Interviewer: What is the target?

Designer: A bacterial protein containing a RecX first three-helical domain, from a member of the Bacillota. The binder, a nanobody, is modelled against a site made of helices and loops near its C-terminus. Structures and outcomes alike come from computer prediction, not from measurement.

Interviewer: The target sequence is: MTAHSGLSNAVDEAVKLLSRKAYSEKNLADKLVTVGFDRTEVAECLHSLRNWHYINDREFAINRIKQLQTRLKSRAYTRLDLENLGLPKDLAGELLNTLYPEEQELRIAQQLLQKKANSQVNLRKMWAFLVRAGFSENTVHHCFPGIDPT

The starting nanobody is: QVQLVESGGGLVQTGGSLRLSCAASGRTSSIIWMGWFRQAPGKEREFVSSISWTIDLTFYANSVKGRFTISRDNAKNTVYLQMNSLKAEDTAVYYCAALRNPLGTVNRPEDYDYWGQGTQVTVSS

This is the structural model for those sequences.
């Protein structure tokens, strides 16, 4: 590995990976370990990349939330996805409150129901579909006020 | 104890337009969905369009998609059907219907609880 005072081979590999797609810090670290760098080299690499603004978990999470909203995923699904990508829970909670408020979840639920319109027109089954997809009780109740959650 | 009154039917030439209205009165707070159905002589009643009373969700029969637009005005307890590019095969009695049953299927006439008396639409060439 290169000396601490210059770019390491880990930094060169990380920049190459980042040129092809976005990574969370956790996913980039895991990838660098997989290609053969030890944990000390990876930790130093991530510290440098963070200080140089080559990686940014906040911007990664913002883009991921928007991507999942385009795919009509519920807020709960999106929270779990961010957690699985290693995003700090405080950061994920803050961004979901800002980018995925209750009004936005209702809009996503309506779009998802409209997409399903050709295959499902039974109200109870539409209700069950939203529940299984993880939409909040408030969202589901707004869409189907006559259905009890029993 | 929901009463539905359709209006706006009539005679129109092919390619013309009509706007149907359906005013609901009585215990309207129990309505979940409103729908339009039609029946031509010798045929069974068929689904035309339906709309959620609470959210922006609409359904259309394939035969009317792109030509007909359903809308609602909750303040007036009224649903509308804008019918454009009318064809001879659109000739029918048009019925407004209201669904209260949360287990209902929104394009099945047998699941609708209340029905209007119908309004005749005749499309001539």
């Amino acid at each position: 590995m290169t000396a601490h005072s210059g770019l390491s081979n880990a930094v060169d590999e990380a920049v190459k990976l980042l040129s092809r797609k976005a990574y969370s810090e956790k996913n980039l670290a895991d990838k660098l370990v997989t290609v053969g760098f030890d944990r000390t080299e990876v930790a130093e690499c991530l510290h440098s990349l963070r200080n140089w603004h080559y990686i940014n978990d906040r911007e990664f999470a913002i883009n991921r939330i928007k991507q999942l909203q385009t795919r009509l995923k519920s807020r709960a699904y999106t929270r779990l996805d961010l957690e699985n990508l290693g995003l700090p829970k405080d950061l994920a909670g803050e961004l979901l409150n800002t980018l995925y408020p209750e009004e936005q979840e209702l809009r996503i639920a309506q779009q998802l129901l409209q997409k399903k319109a050709n295959s499902q027109v039974n109200l109870r089954k539409m209700w069950a579909f939203l529940v299984r997809a993880g939409f909040s009780e408030n969202t589901v109740h707004h869409c189907f006020p006559g259905i009890d959650p029993t | 104890q929901v009463q539905l009154v359709e209006s706006g039917g009539g005679l129109v030439q092919t390619g013309g337009s009509l706007r149907l209205s359906c005013a609901a009165s009585g215990r309207t707070s129990s309505i979940i969905w409103m729908g339009w159905f039609r029946q031509a002589p010798g045929k069974e009643r068929e689904f035309v369009s339906s709309i959620s009373w609470t959210i922006d969700l609409t359904f259309y029969a394939n035969s009317v998609k792109g030509r007909f637009t359903i809308s609602r005005d909750n303040a007036k307890n009224t649903v509308y059907l804008q019918m454009n590019s009318l064809k001879a095969e659109d000739t029918a009695v048009y019925y407004c219907a209201a669904l209260r049953n949360p287990l209902g299927t929104v394009n099945r006439p047998e699941d609708y609880d209340y029905w209007g008396q119908g309004t005749q639409v005749t499309v001539s060439s």

How should I read the positions?

Designer: Numbering runs sequentially along each chain, with no antibody scheme. Mutated residues are always the binder's, and the partners they touch are the target's. Each trial modifies the template, meaning the best design so far.

Interviewer: The first trial puts serine in place of Thr58 in CDR2 and threonine in place of Gly104 in CDR3. The originals hydrogen-bond through the backbone to the target's Gln114 and Leu123, respectively. How does the predicted interaction change?

Designer: It is diminished. Both bonds survive, and the binder's Leu103 even gains contact with Ile147, so the contacts don't explain the loss.

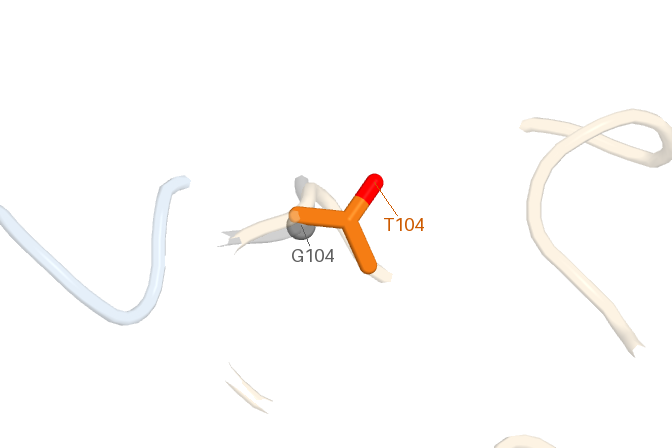
Threonine in place of Gly104, with no target residue near enough to draw; close-ups show old side chains in gray, new ones in orange and target residues in blue. The close-ups each come from a single predicted structure, whose polar contacts are dashed; the text counts only contacts that most of the models share.

Interviewer: Next come isoleucine in place of Trp33 in CDR1, tyrosine in place of both Asp56 and Leu103, and methionine in place of Asn107. Trp33 rests on Leu123, Asp56 has a backbone bond to Gln110, Leu103 has one to Asn122 and leans on Arg124, and Asn107 grazes Val121. Better or worse?

Designer: Worse, most likely. Ile33 keeps its contact and Met107 bonds to the Ser119 backbone, but the tyrosines lose the Gln110 and Asn122 bonds, which may outweigh the gains.

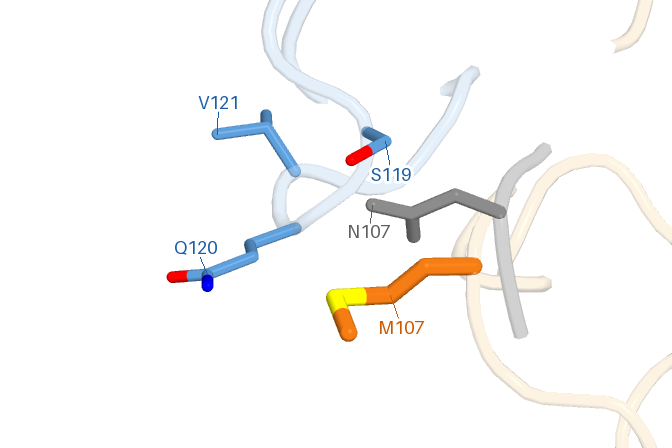
Methionine in place of Asn107, with target residues Ser119, Gln120 and Val121.

Interviewer: What is expected from leucine in place of Gly104 with methionine in place of Val106? Gly104 pairs with the Leu123 backbone, while Val106 pairs with Val121's and nestles against Leu123.

Designer: Probably much diminished binding, with no reliable docking predicted. Backbone pairing needs a close approach, which the longer side chains may obstruct.

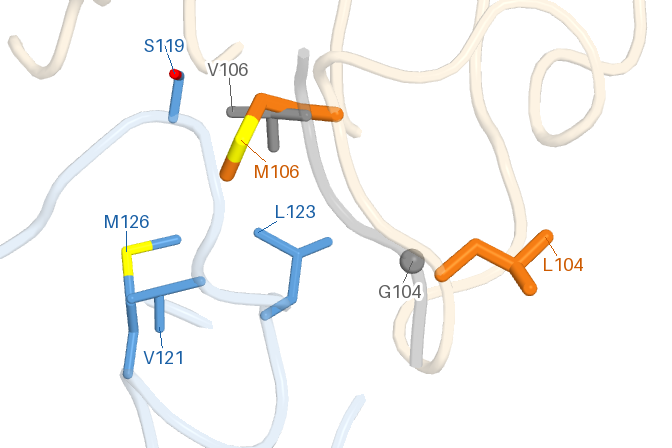
Methionine in place of Val106 and leucine in place of Gly104, with target residues Ser119, Val121, Leu123 and Met126.

Interviewer: Leu57 lies against Leu113 and Gln114, and Asn101 just brushes Leu123. Which way does predicted affinity move with glutamate in place of Leu57 and serine in place of Asn101?

Designer: Steeply downward, and the binder's placement becomes uncertain. Burying a charge beside Leu113 is a plausible cause, though the serine could contribute.

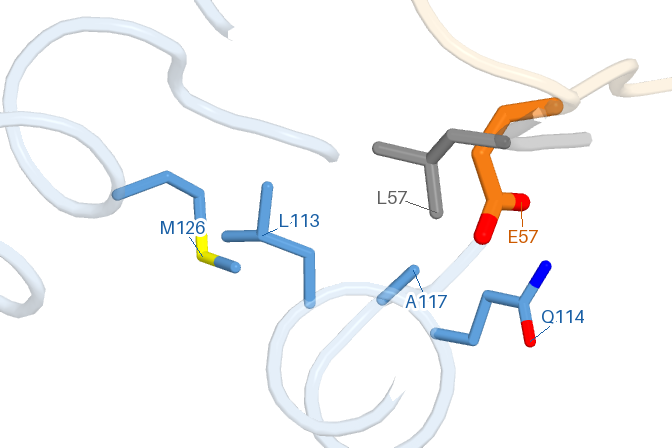
Glutamate in place of Leu57, with target residues Leu113, Gln114, Ala117 and Met126.

Interviewer: Take valine in place of Ile55, which contacts Gln110, His142 and Cys143. Add asparagine in place of Asp56, aspartate in place of Asn101 and tryptophan in place of Leu103, whose partners we have met. This would impair recognition. True?

Designer: True, according to the prediction. Trp103 spreads over Arg124, Trp127 and Ile147, but the Asn122 and Gln110 bonds disappear, and Val55 hardly reaches its neighbours. The extra aromatic surface apparently cannot compensate.

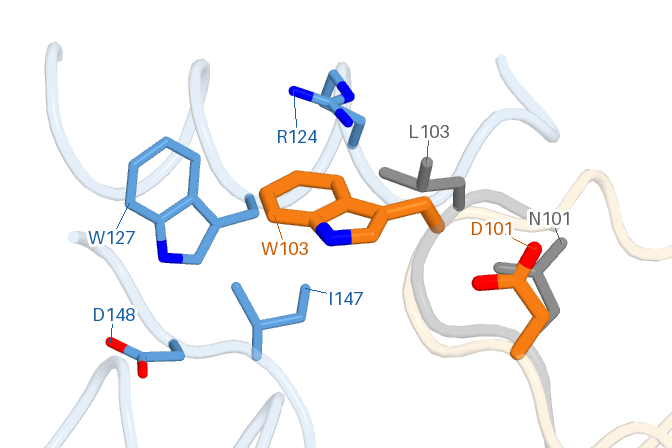
Tryptophan in place of Leu103 and aspartate in place of Asn101, with target residues Arg124, Trp127, Ile147 and Asp148.

Interviewer: Do just valine in place of Ile55 and tryptophan in place of Leu103, at those same contacts, leave binding intact?

Designer: No, predicted binding is impaired. Val55 misses His142, and Trp103 keeps Arg124 without the Asn122 bond. This pair is harmful even without the other two mutations, perhaps partly because valine underfills isoleucine's space.

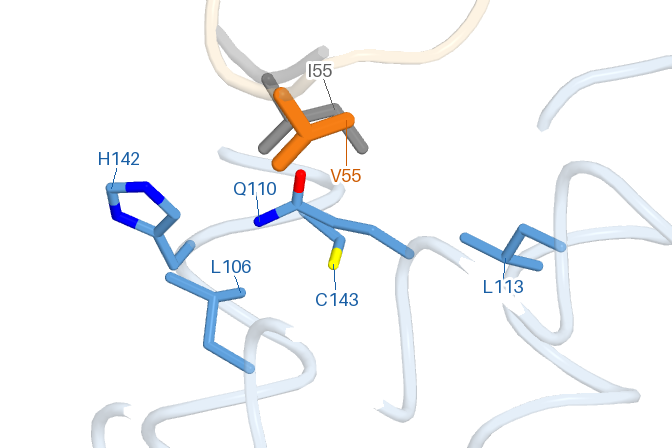
Valine in place of Ile55, with target residues Leu106, Gln110, Leu113, His142 and Cys143.

Interviewer: Thr58 bonds to Gln114, and Val106 sits against Val121 and Leu123. How do leucine in place of Thr58 and phenylalanine in place of Val106 alter the interaction?

Designer: It is greatly diminished in the prediction, which offers no trustworthy complex. As with methionine, position 106 may lack room, although neither residue is tested alone.

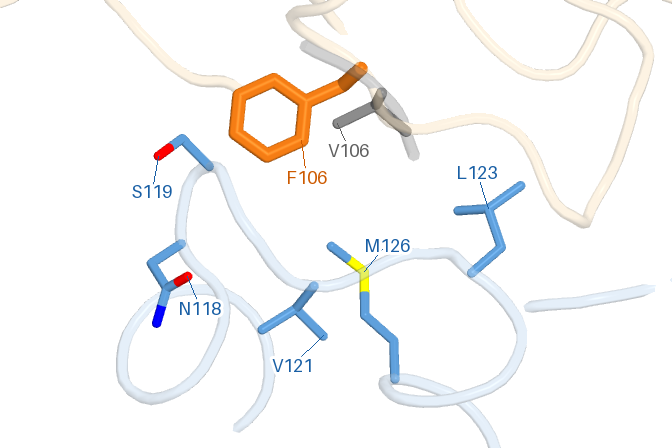
Phenylalanine in place of Val106, with target residues Asn118, Ser119, Val121, Leu123 and Met126.

Interviewer: Now proline in place of Ile55, alanine in place of Pro102, arginine in place of Leu103 and histidine in place of Asn107. The originals meet, in order, the patch around Cys143, Gly146, Asn122 with Arg124, and, faintly, Val121. Worse or better?

Designer: Far worse, most likely; no convincing arrangement emerges. Moving prolines may reshape both loops, and Arg103 would face a like charge in Arg124.

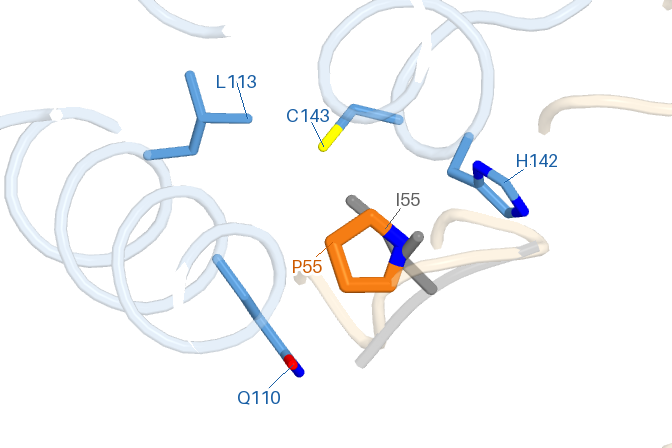
Proline in place of Ile55, with target residues Gln110, Leu113, His142 and Cys143.

Interviewer: What should I expect from threonine in place of Arg100, which has no lasting target contact, and histidine in place of Leu103, the neighbour of Asn122 and Arg124?

Designer: Probably improved binding, and this becomes the template. Thr100 makes no steady contact either, and His103 keeps Arg124 but loses the Asn122 bond, so the contacts offer no explanation. Removing a positive charge from a loop facing Arg124 might help.

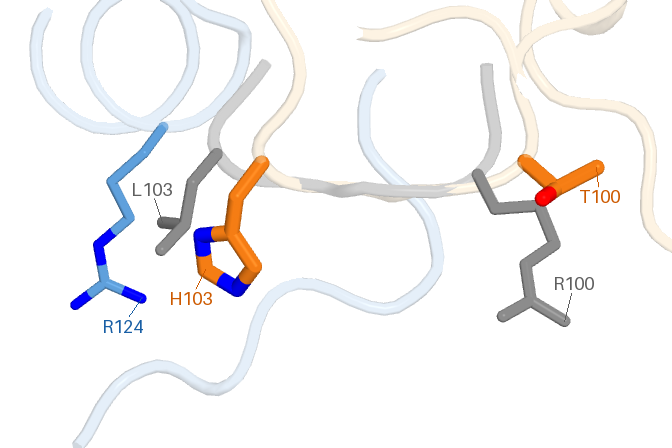
Histidine in place of Leu103 and threonine in place of Arg100, with target residue Arg124.

Interviewer: From there, where does affinity go with leucine in place of His103, which leans on Arg124, and glutamine in place of Gly104, which pairs with Leu123?

Designer: Downward, by prediction. Both new residues only skim those partners, and the binder's Phe47 and Asn107 lose their packing against Ser119, suggesting a shifted fit.

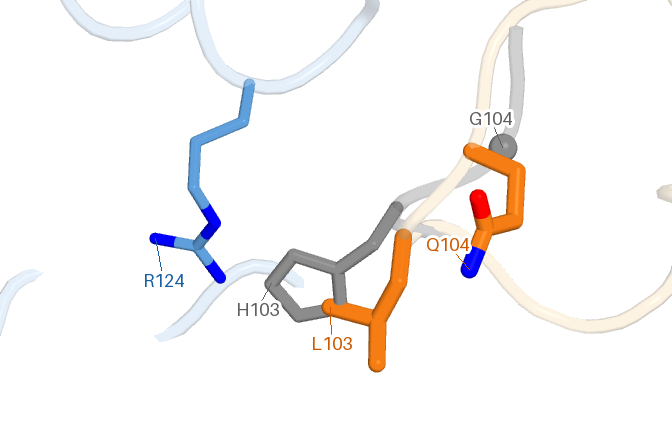
Leucine in place of His103 and glutamine in place of Gly104, with target residue Arg124.

Interviewer: Leu57 covers Leu113 and Gln114, while Phe59 spans Ala117, Asn118, Ser119 and Met126. Serine in place of Leu57 with tryptophan in place of Phe59 would impair recognition. True?

Designer: True, and severely in the model, which cannot place the binder with confidence. Serine removes hydrophobic bulk, while tryptophan may crowd an already occupied surface.

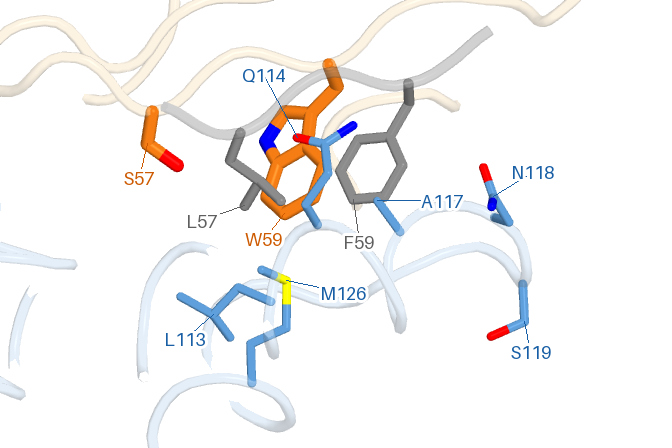
Tryptophan in place of Phe59 and serine in place of Leu57, with target residues Leu113, Gln114, Ala117, Asn118, Ser119 and Met126.

Interviewer: Consider tyrosine in place of Ile32, serine in place of Thr54, aspartate in place of Asn101 and asparagine in place of Asp111. Ile32 and Asn101 graze Leu123, Thr54 grazes His142, Cys143 and Pro145, and Asp111 has no steady partner. Is binding left intact?

Designer: No, it is predicted to suffer. Tyr32 and Ser54 both reach Pro145, and Tyr32 also meets Gly146, but the binder's Phe47 loses Ser119 and Thr105 loses Asn122. Gains on one edge may cost contact on the other.

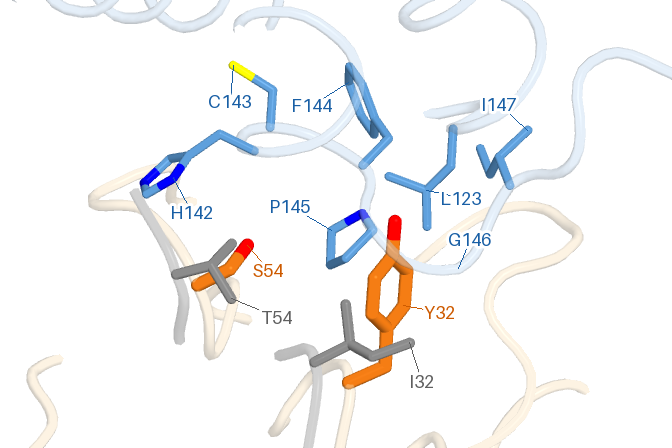
Tyrosine in place of Ile32 and serine in place of Thr54, with target residues including Leu123, Cys143, Pro145 and Gly146.

Interviewer: Ile55 still meets Gln110, His142 and Cys143. Asn107 now pairs with the Ser119 backbone and rests on Ser119 and Gln120. How do arginine in place of Ile55 and glycine in place of Asn107 alter things?

Designer: The modelled interaction is sharply diminished. Arg55 bonds to the His142 backbone but leaves Gln110 and Cys143, and the binder's Asp56 loses its Gln110 bond. Gly107 keeps only the backbone pairing. One new bond seems a poor trade for that packing.

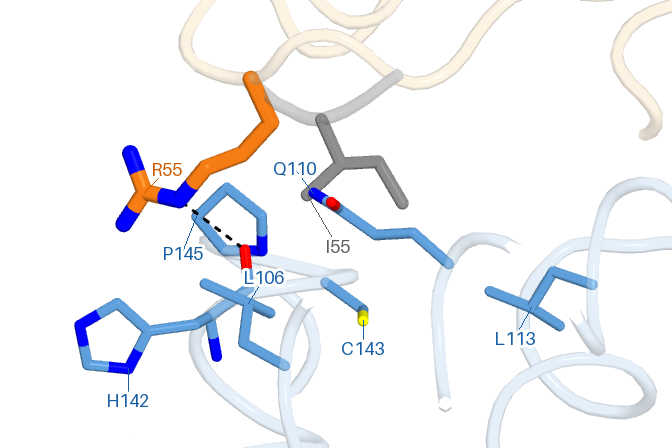
Arginine in place of Ile55, with target residues including Gln110, His142, Cys143 and Pro145.

Interviewer: Next are alanine in place of Ile55, tyrosine in place of Phe59, histidine in place of Gly104 and valine in place of Thr105. The first three have the contacts described, and Thr105 touches Gln120 and Asn122. Better or worse?

Designer: Much worse, most likely, with no dependable binding geometry. Alanine may leave a gap and the ring substitutions may crowd, but blame cannot be assigned.

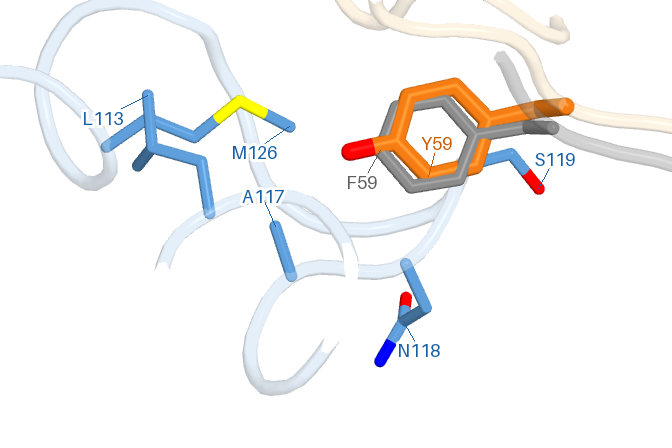
Tyrosine in place of Phe59, with target residues Leu113, Ala117, Asn118, Ser119 and Met126.

Interviewer: Trp33 rests on Leu123, and His103 on Arg124. What is the expected outcome of leucine in place of Trp33 with aspartate in place of His103?

Designer: Probably stronger binding, so both mutations enter the template. Leu33 retains Leu123, while Asp103 forms a salt bridge with Arg124. The binder's Thr58 also gains a bond to Gln114, and Val106 one to Val121. Charge pairing is the likeliest reason, though leucine may share the credit.

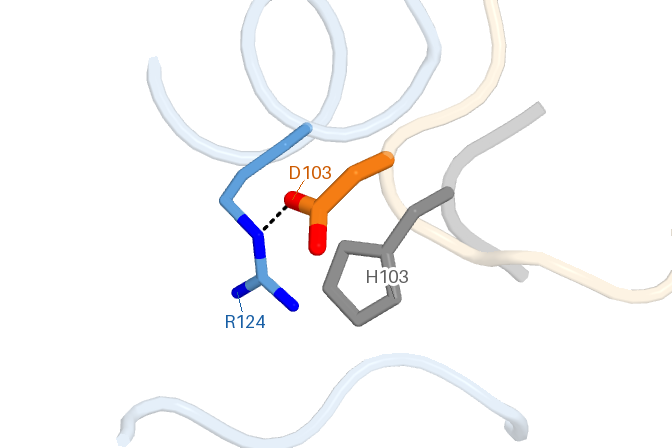
Aspartate in place of His103, with target residue Arg124.

Interviewer: Now phenylalanine in place of Ile32, isoleucine in place of both Met34 and Val106, and serine in place of Thr54. Ile32 and Thr54 have only glancing contacts, Met34 has none that persist, and Val106 touches Ser119 and pairs with Val121. Which way does affinity move?

Designer: Upward in the prediction, giving a new template. Phe32 bridges Leu123, Gly146 and Ile147. Ser54 bonds to the Cys143 backbone, Ile106 adds packing against Val121 and Asn122, and Ile34 has no steady partner. The binder's Pro102 takes over Leu123 backbone pairing from Gly104. Fuller packing plausibly outweighs the lost Gln110 bond and His142 contact, but no single mutation can be credited.

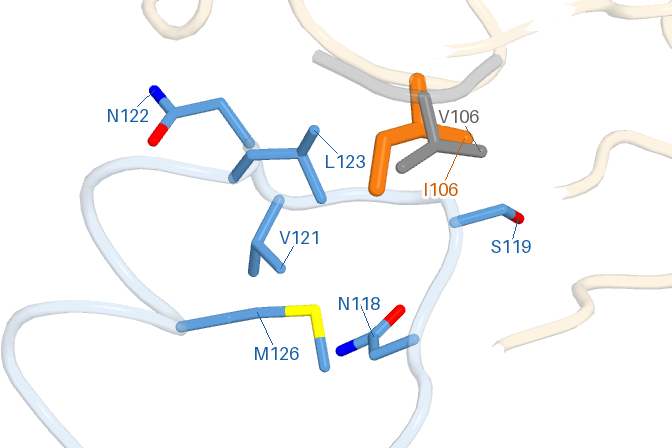
Isoleucine in place of Val106, with target residues Asn118, Ser119, Val121, Asn122, Leu123 and Met126.

Interviewer: Here Leu57 contacts Leu113, Gln114 and Met126, and Thr105 contacts Gln120. Methionine in place of Leu57 with tyrosine in place of Thr105 would impair recognition. True?

Designer: True, as modelled. Met57 exchanges Gln114 for Phe144, and Tyr105 bonds to Lys125 while the binder's Asn107 loses Gln120. Leucine's branched shape may fit better, though these contacts don't settle it.

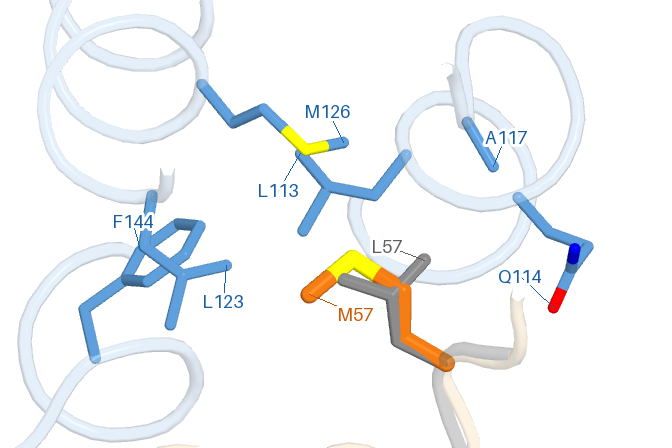
Methionine in place of Leu57, with target residues including Leu113, Gln114, Met126 and Phe144.

Interviewer: Take tyrosine in place of Phe32, aspartate in place of Ser54, arginine in place of Ile55 and valine in place of Ile106. Ile55 sits on Gln110 and Cys143, and the others hold their recently gained contacts. Does binding stay intact?

Designer: No, it is expected to weaken. Tyr32 and Arg55 bond to the Gly146 and His142 backbones, and Val106 to Ser119's. However, Asp54 loses steady contact, Arg55 leaves isoleucine's patch, and Val106 packs less extensively. Again, extra hydrogen bonds seem not to repay lost packing.

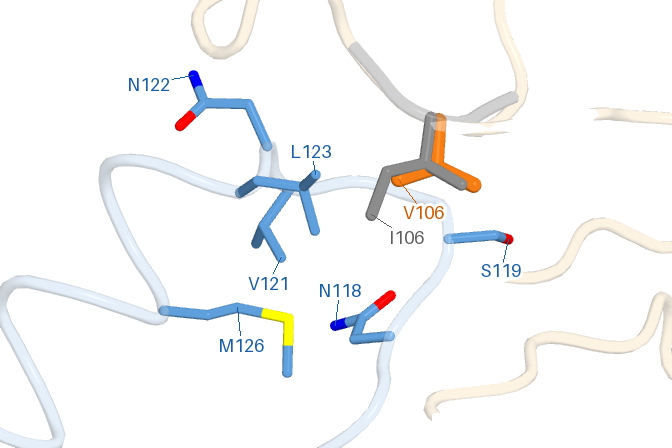
Valine in place of Ile106, with target residues Asn118, Ser119, Val121, Asn122, Leu123 and Met126.

Interviewer: Which design is best overall?

Designer: The last template, predicted to bind far better than the start, with a confidently modelled interface. It carries Phe32, Leu33, Ile34, Ser54, Thr100, Asp103 and Ile106.

Its sequence is: QVQLVESGGGLVQTGGSLRLSCAASGRTSSIFLIGWFRQAPGKEREFVSSISWSIDLTFYANSVKGRFTISRDNAKNTVYLQMNSLKAEDTAVYYCAALTNPDGTINRPEDYDYWGQGTQVTVSS

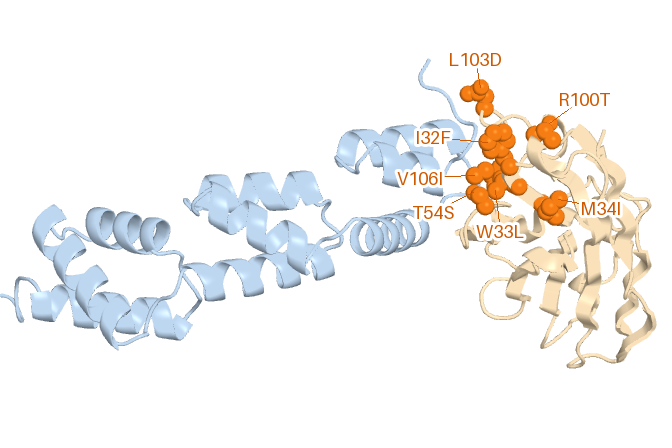
The final complex, with the target in pale blue, the binder in pale orange and side chains that differ from the start as orange spheres.

Interviewer: What does this target want from a binder?

Designer: The predictions favor a CDR3 that pairs backbone to backbone with the target's loop and helix from Ser119 to Arg124, using the binder's Pro102, Ile106 and Asn107. Position 103 suits an acid facing Arg124, and 106 a compact, branched hydrophobic residue. In CDR1, Phe32 and Leu33 cover the target's Leu123. In CDR2, a small hydroxyl at 54 reaches the Cys143 backbone, Thr58 bonds to Gln114, and Ile55, Leu57 and Phe59 supply closely fitted hydrophobic packing.

They disfavor replacing those three hydrophobic residues, adding a side chain at Gly104, putting methionine or phenylalanine at 106, and placing large aromatics or arginine at 103. Because the mutations come in groups, each preference remains an inference.